# An antibody Fv against a HicB-like antitoxin

Our target is the HicB-like antitoxin of toxin-antitoxin system domain-containing protein.

Target sequence: MYIKFESYFDGNYWCARGIGVDIFTQGKSLDELMSNIQEAVELHYEDELERGESITILTLQEYEVRSHARAASC

Starting Fv, numbered sequentially along each chain: VH: QVQLVQSGAEVKKPGSSVKVSCKASGYSFSVSGISWVRQAPGQGLEWIGGIFTYRDKTNYNAKFQGRVTITVDKSTTTAYMELSSLRSEDTAVYFCARVKFRSVGYTFDVWGQGTTVTVSS VL: DIQMTQSPSSLSASVGDRVTITCKASQSIHEALAWYQQKPGKAPKFLIYAADKLHSGVPDRFSGSGSGTDFTLTISSLQPEDFATYFCQQSFTTPYTFGQGTKLEIK

Co-folded model of the target and the binder:
């Protein structure tokens, strides 16, 4: 089964919210976030994993490529 | 029924170590987590650390880092917490709890009965 | 570390009363808050997860609310078996931390 997340930086933490699943987690780094997503999914889907189902985690990361903002000459 | 059964009370001298066991039954131990929480007499709850049994991943409260070791034995469905260099302020009831992830966070949905550890000179 | 501060530290109430206990986090924890009940000499009992969701088998007189830093546990009509100490717990970041507890005494 596929479990999808949207991830983003909220100013303090990297956050992940499940798309179509009620799971939210966070980390202080992207590496920590990925570990926490896996842990949250594994603990949330204990019954499915016990039955031998496999889970594929897909993450969509949002981050801004900053523009070269024009000087505020206004 | 989900149960966590802990080892019996212990009386220890300062500077020694204690190892508390937590036997799990009634659920899939290999894909779950166990946390350890203590409560000093008349005081609140303090998280010591935990282990995610699926990957043997441990996480410790920095207050206990270097003195605590949390392990699991999957064949006996038992978790262990060992605390070394005991001090009188380590006198507390030590609980194990099953960790679940529910929506936003980790919760401790089933608790062991507690193990009283007394550290006295 | 995220500090959790409960208010009040203790209160007395009568059977049938509506009781409100608050929990404040030192920083935003979103909804990563749980509530526990503990009776003397017993292990904590899990009540509420994700700030406002009741654990299976918990009476519906218990409710939770809040997000961010300010959280509330409400017992809508206090029963004799609700005499206990109540703890909030954050699981937003390690170390996971508990409030100091609120002791509820029934007159």
């Amino acid at each position: 089964m596929y479990i999808k997340f949207e991830s983003y930086f909220d100013g303090n933490y990297w956050c992940a919210r499940g798309i179509g699943v009620d799971i939210f987690t966070q980390g202080k780094s992207l590496d920590e976030l990925m570990s926490n997503i896996q842990e949250a999914v594994e603990l949330h889907y204990e019954d499915e994993l016990e039955r031998g189902e496999s889970i594929t985690i897909l993450t969509l990361q949002e981050y801004e490529v900053r523009s070269h903002a024009r000087a505020a000459s206004c | 029924q989900v149960q966590l059964v802990q080892s019996g009370a212990e009386v220890k001298k300062p500077g020694s170590s204690v190892k508390v066991s937590c036997k799990a039954s009634g659920y899939s131990f290999s894909v779950s987590g166990i946390s350890w929480v203590r409560q000093a007499p008349g005081q609140g709850l303090e998280w010591i650390g935990g282990i995610f049994t699926y990957r043997d991943k441990t996480n410790y409260n920095a207050k206990f880092q270097g003195r605590v070791t949390i392990t699991v034995d999957k064949s006996t469905t038992t978790a262990y917490m060992e605390l070394s260099s005991l001090r009188s302020e380590d006198t507390a009831v030590y609980f194990c709890a099953r960790v679940k992830f529910r929506s936003v966070g980790y919760t401790f949905d089933v608790w062991g009965q507690g193990t009283t550890v007394t550290v006295s000179s | 570390d995220i500090q959790m501060t409960q208010s009040p530290s203790s209160l007395s109430a009568s059977v049938g009363d509506r009781v409100t206990i608050t929990c404040k986090a030192s920083q935003s924890i979103h909804e990563a808050l749980a509530w526990y009940q503990q009776k003397p000499g017993k292990a904590p009992k899990f009540l509420i997860y994700a700030a406002d969701k009741l654990h299976s088998g918990v009476p519906d007189r218990f409710s939770g609310s809040g997000s961010g830093t300010d959280f509330t546990l409400t017992i809508s009509s206090l029963q004799p078996e609700d005499f206990a100490t109540y703890f909030c717990q954050q699981s937003f970041t390690t170390p996971y931390t508990f409030g100091q507890g609120t002791k509820l005494e029934i007159k």

Every structure and binding effect we discuss is inferred by computation rather than observed in an experiment.

## CDR-H2 and CDR-H3

We begin with VH Y54W and VH S103G, which together are expected to reduce affinity. In the starting design, VH Tyr54 rests against target Glu42, while VH Ser103 hydrogen-bonds to target Asp22 and pairs its backbone with target Phe24. The variant cannot be placed reliably, so we cannot say whether the bigger ring or the more flexible loop is responsible.

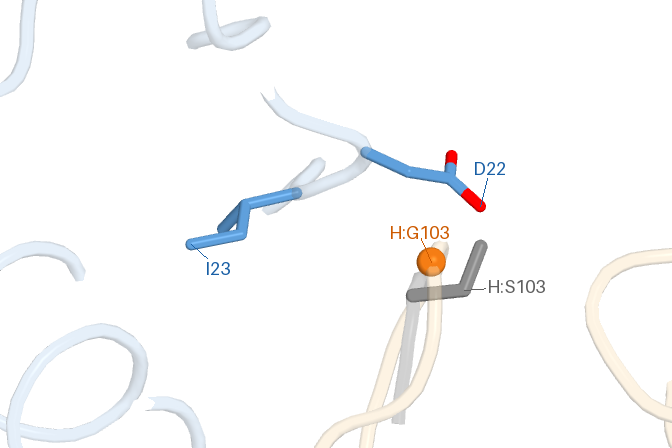
VH S103G near target Asp22 and Ile23; close-ups show the old side chain in gray, the new in orange and target residues in blue. Each close-up shows one of several predicted models, with close polar atoms joined by dashes; the text goes by what most predictions agree on, which may be fewer bonds.

With VH Y54F alone, affinity is expected to stay about the same. Phenylalanine lies against target Glu42 just as tyrosine does, suggesting that the hydroxyl contributes little. The starting design remains the current lead.

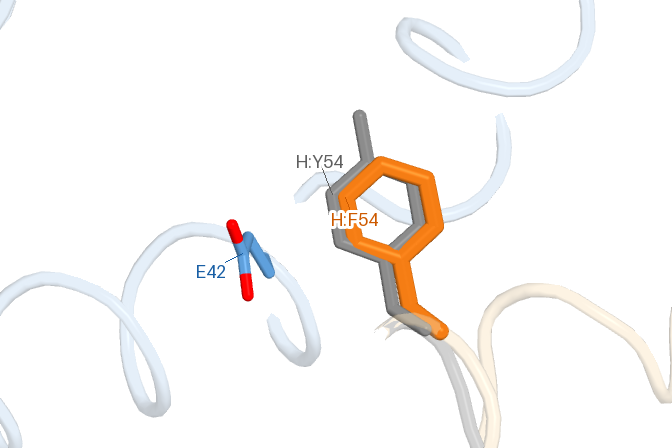
VH Y54F beside target Glu42.

Now take VH R55K with VH Y106N, a pair expected to reduce affinity. Originally, VH Arg55 touches target Gln38 and forms a salt bridge with Glu42, and VH Tyr106 covers target Glu39 and Leu43, hydrogen-bonding to the former. No dependable binding mode emerges afterward. Lysine keeps the charge with fewer hydrogen-bonding options, and asparagine gives up the ring; either could matter.

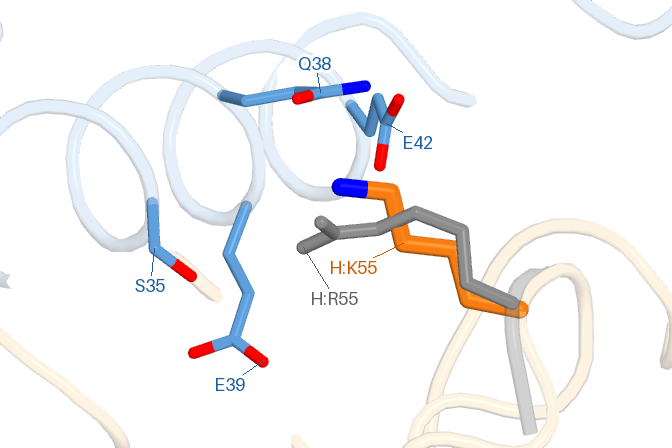
VH R55K, overlaid on the earlier design's pose, with target Ser35, Gln38, Glu39 and Glu42.

Pairing VH R55K with VH Y106D is also expected to reduce affinity, again with no trustworthy complex. Aspartate would put a negative charge where tyrosine meets target Glu39. Repulsion is plausible, but both variants contain R55K, so neither isolates VH position 106.

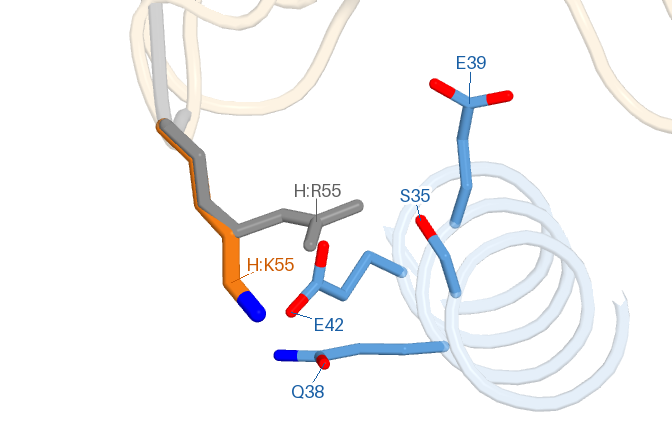
This variant's VH R55K, superimposed on the earlier pose, near target Ser35, Gln38, Glu39 and Glu42.

## Contacts across VL and VH

Over in CDR-L3, VL S91E is expected to reduce affinity. The serine only grazes target Gln26, and the variant's placement is uncertain. A longer, charged side chain may be hard to accommodate here, though the contacts do not establish that.

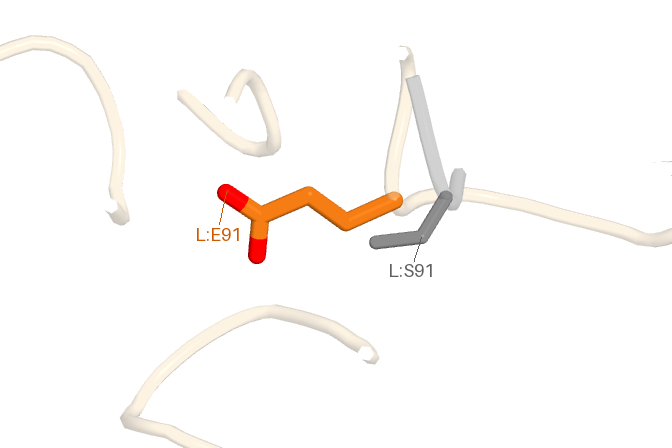
VL S91E, with no target residue close enough to draw.

Reduced affinity is likewise expected from VH F52A with VH R55N. We remove a ring that lies on target Glu39 and Leu43, along with the positive charge that pairs with target Glu42. Without a reliable structure, this variant cannot tell us which loss matters.

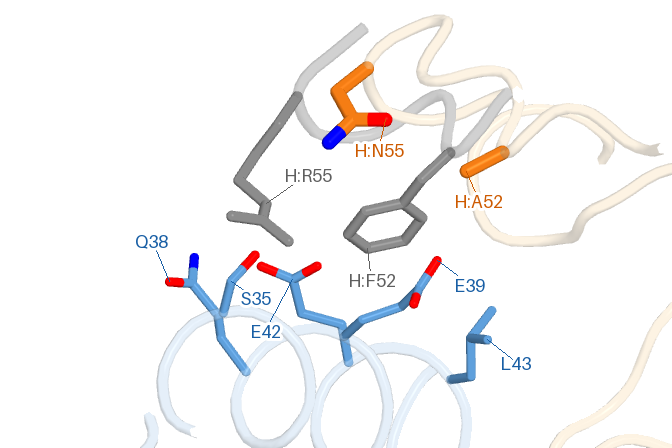
VH R55N and F52A with target Ser35, Gln38, Glu39, Glu42 and Leu43.

VH V99A plus VH S103G is expected to leave affinity essentially unchanged. Alanine loses valine's faint contact with target Leu43. Glycine drops the hydrogen bond to target Asp22 but keeps the backbone pairing with Phe24, which needs no side chain. Meanwhile, VL Lys53 forms a salt bridge with that aspartate, perhaps compensating. We keep the current lead.

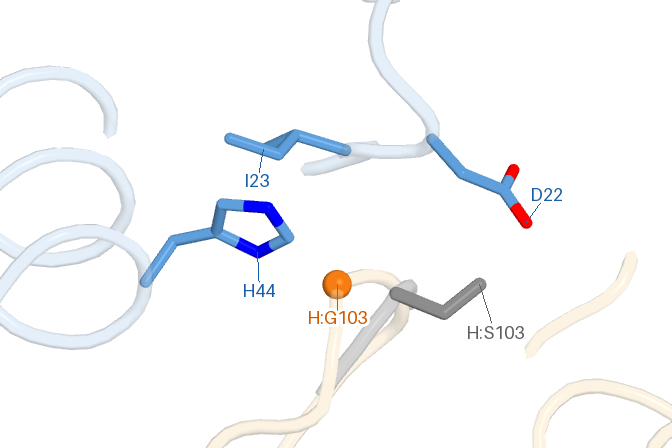
VH S103G with target Asp22, Ile23 and His44.

When we combine VH S28L and VH S103Y, the expectation is reduced affinity. VH Ser28 sits against target Glu50, and VH Ser103 lies at the backbone pairing with target Phe24. Bulkier residues might crowd either site, but the modelled complex is too uncertain to show it.

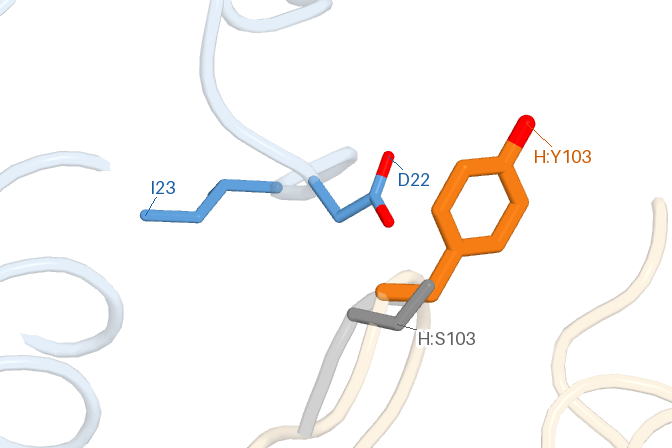
VH S103Y near target Asp22 and Ile23.

Next come VH V31N and VL F92D, expected to reduce affinity sharply. VH Val31 normally contacts target Glu46, while VL Phe92 nestles against target Tyr13 and Gln26, its backbone hydrogen-bonding to the latter. Both mutations replace nonpolar packing surfaces with polar groups. That may explain the drop, although no clear binding geometry remains and we cannot divide the blame.

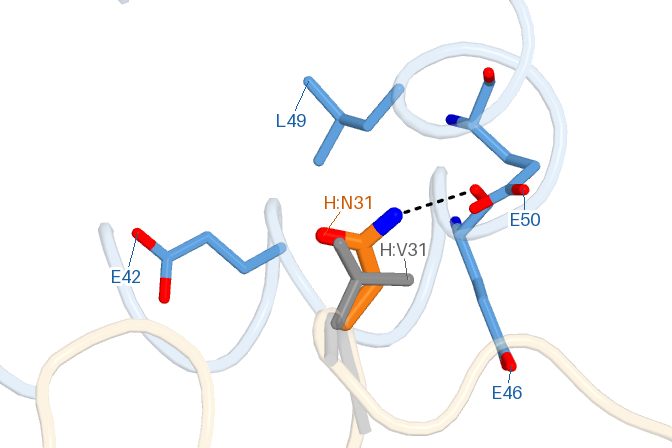
VH V31N among target Glu42, Glu46, Leu49 and Glu50.

## Along the target's acidic helix

VH Y54L with VH V99I is expected to enhance affinity. Leucine preserves the contact with target Glu42, so a ring seems unnecessary there. Isoleucine brushes target Glu46 as well as Leu43, and VH Ser32 gains a hydrogen bond to target Glu46. The loops may simply fit more comfortably. The credit belongs to the pair, and this variant becomes the current lead.

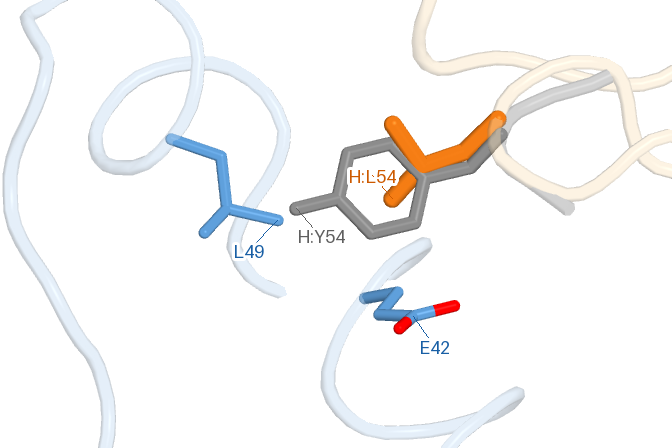
VH Y54L with target Glu42 and Leu49.

On that background, VH S28H and VH L54K are expected to reduce affinity. Histidine reaches target Asp47 in addition to Glu50, and lysine still lies against target Glu42, but without a salt bridge. Hydrogen bonds disappear between VH Ser32 and target Glu46, and between VL Gln27 and target Tyr13. Notice that placing a positive charge near an acid does not guarantee pairing. Neither mutation is kept.

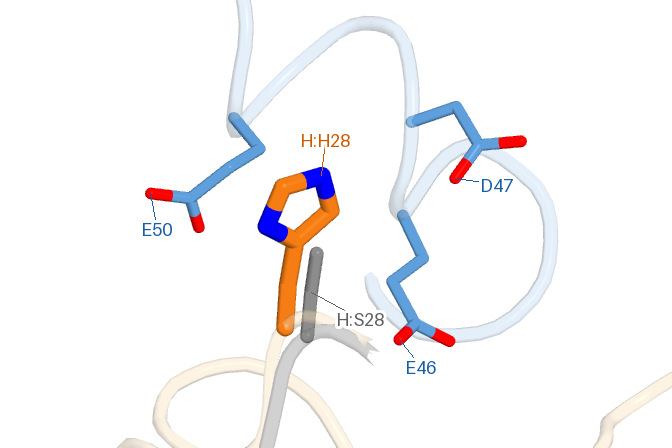
VH S28H near target Glu46, Asp47 and Glu50.

## CDR-L3 and the strand around target Gln26

The single mutation VL T93F is expected to enhance affinity. Threonine scarcely reaches target Tyr13, whereas phenylalanine spreads across target Tyr13, Gln26, Gly27 and Lys28. Some VH contacts shift too, and the VH Ser32 hydrogen bond is lost. The simplest reading is that a broad ring covers previously unused surface where strand meets loops. We carry it into the current lead.

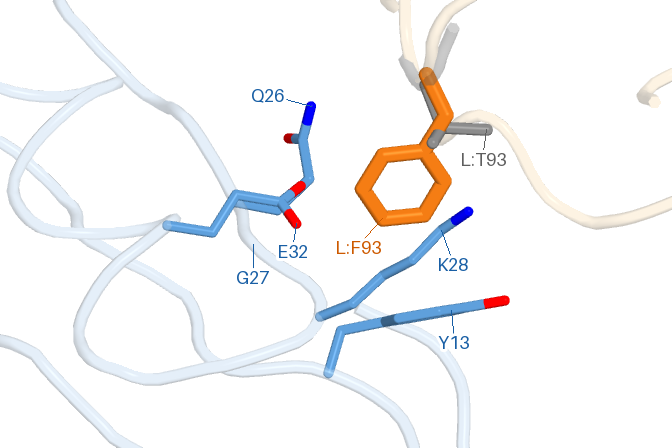
VL T93F with target Tyr13, Gln26, Gly27, Lys28 and Glu32.

Add a hydroxyl with VL F93Y, and the expected effect is reduced affinity. Tyrosine keeps target Tyr13 and Lys28 and gains a hydrogen bond to Glu32, but leaves Gln26 and Gly27. The new bond may draw the ring away from more valuable packing on the strand, so phenylalanine stays.

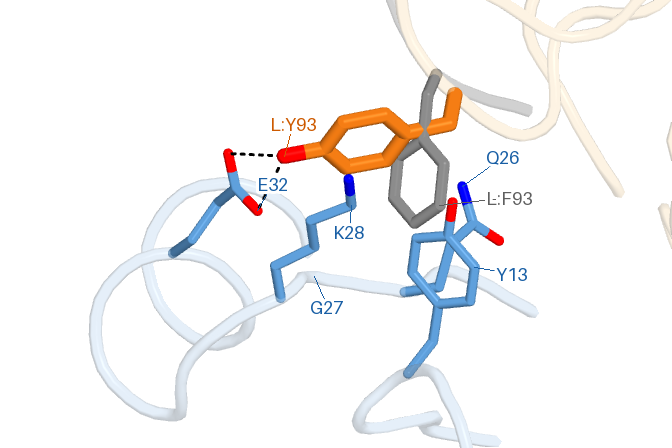
VL F93Y beside target Tyr13, Gln26, Gly27, Lys28 and Glu32.

Together, VH V31S and VL F93E are expected to reduce affinity. Serine exchanges valine's packing against target Glu46 for glancing contacts along the helix. Glutamate hydrogen-bonds to target Tyr13 and forms a salt bridge with Lys28, but gives up the ring's coverage. Polar groups must shed water to interact, so these bonds may not repay the packing lost at the two sites.

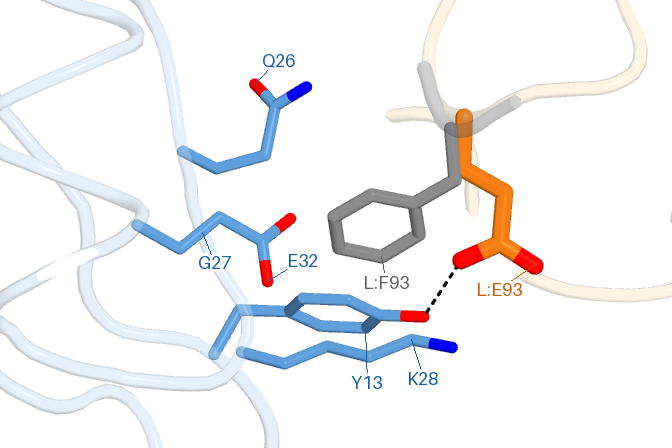
VL F93E near target Tyr13, Gln26, Gly27, Lys28 and Glu32.

## The VH loops around target Leu43

For VH R55Y with VH F101Q, we expect a large reduction in affinity. Tyrosine touches target Glu42 but cannot reproduce arginine's salt bridge. Glutamine retains phenylalanine's neighbors, target Ile23, Ala40 and Leu43, and adds a hydrogen bond to His44. Yet an amide is a poor chemical match for that nonpolar patch. Both mutations could contribute.

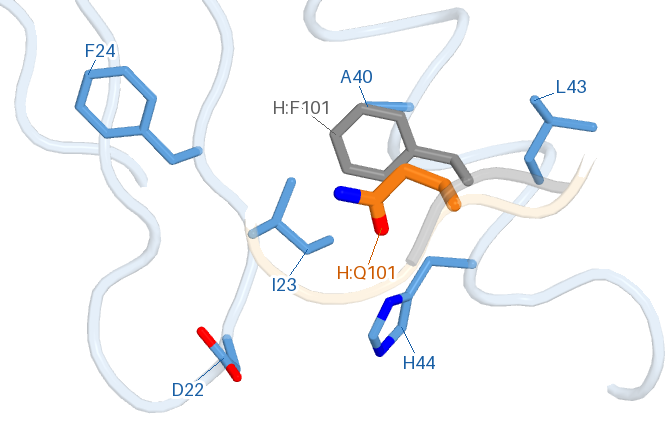
VH F101Q among target Asp22, Ile23, Phe24, Ala40, Leu43 and His44.

On its own, VH F52A is expected to make little difference to affinity. The ring's contacts with target Glu39 and Leu43 vanish, while the backbone of VH Phe101 gains hydrogen bonds to target Leu43 and His44, possibly an even trade. This casts suspicion on R55N in the earlier pairing, although the background differs. The current lead stands.

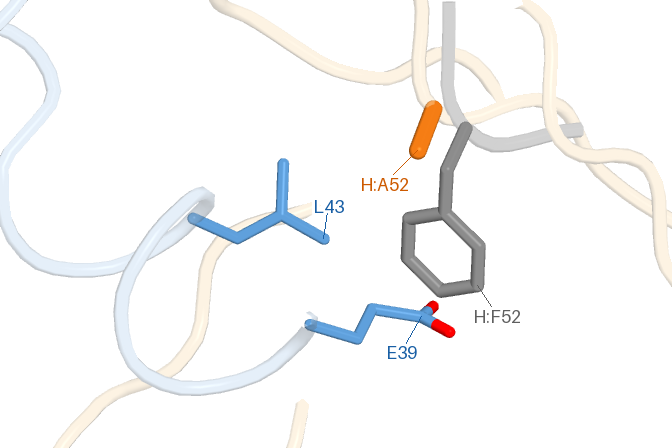
VH F52A with target Glu39 and Leu43.

We also expect roughly unchanged affinity from VH V31Y. Tyrosine extends valine's contact with target Glu46 to Leu49 and Glu50, while VH Arg55 and Lys57 lose packing against target Gln38 and Glu39, respectively. Gains and losses may cancel, and we retain valine.

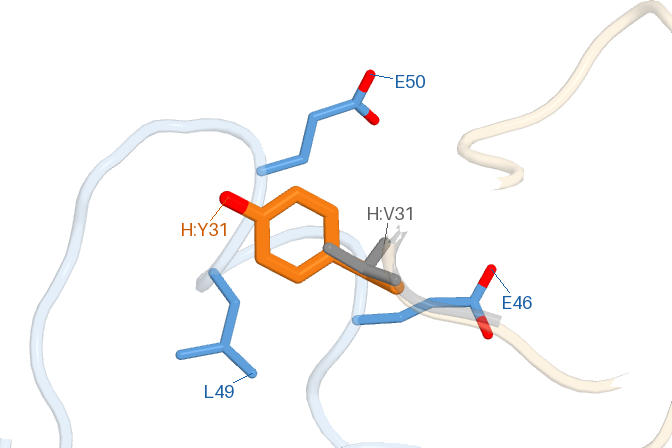
VH V31Y beside target Glu46, Leu49 and Glu50.

Combining VH F52A with VH V104A is expected to enhance affinity. VH Ala52 has no stable target contact, and VH Ala104 only skims target Phe24, where valine sits snugly. VH Phe101 again gains backbone bonds to target Leu43 and His44, and now also presses against His44. Smaller neighbors may let CDR-H3 settle more closely. Since F52A alone is about neutral, V104A appears to tip the balance, though we never see it without F52A. We keep both.

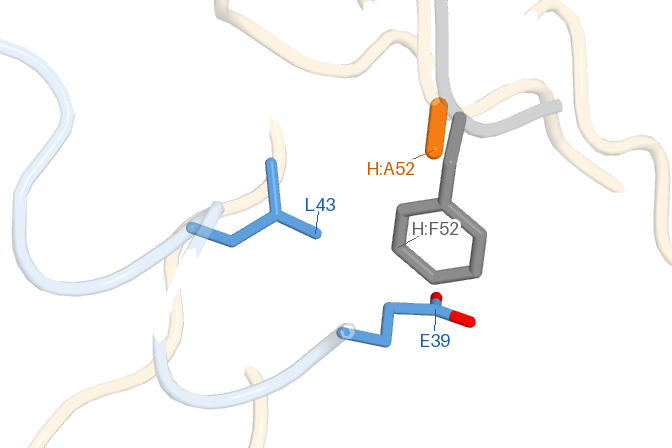
VH F52A in the double mutant, near target Glu39 and Leu43.

## The whole interface

That variant is our overall best. It carries VH F52A, Y54L, V99I and V104A with VL T93F, and is expected to enhance affinity greatly over the starting design, with a confidently predicted interface.

Final Fv: VH: QVQLVQSGAEVKKPGSSVKVSCKASGYSFSVSGISWVRQAPGQGLEWIGGIATLRDKTNYNAKFQGRVTITVDKSTTTAYMELSSLRSEDTAVYFCARIKFRSAGYTFDVWGQGTTVTVSS VL: DIQMTQSPSSLSASVGDRVTITCKASQSIHEALAWYQQKPGKAPKFLIYAADKLHSGVPDRFSGSGSGTDFTLTISSLQPEDFATYFCQQSFFTPYTFGQGTKLEIK

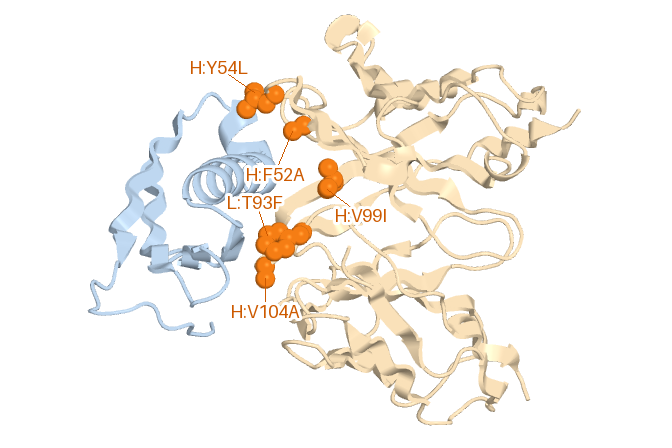
The final complex, with the target pale blue, the binder pale orange and side chains that differ from the start as orange spheres.

So what does this target want? The predictions favor aromatic packing in two regions. In one, VH Phe101 meets target Ile23, Ala40, Leu43 and His44, with VH Tyr106 alongside on target Glu39 and Leu43. In the other, VL Phe92 and Phe93 cover target Tyr13 and the strand around Gln26. The evidence is cleanest for VL Phe93, since the other three change only in double mutants.

Along the acidic helix, the favored model has positive side chains that form salt bridges: VH Arg55, Lys57 and Lys100 with target Glu42, Glu39 and Glu46, respectively. The two lysines are never varied. Nonpolar or aromatic side chains suit VH positions 31 and 54. Small residues suit VH 103, whose backbone pairs with target Phe24, and VH 52 and 104 in combination.

The predictions argue against acidic residues at VL 91 to 93, against trading the central rings for polar side chains, and against gaining a hydrogen bond at the price of broad packing.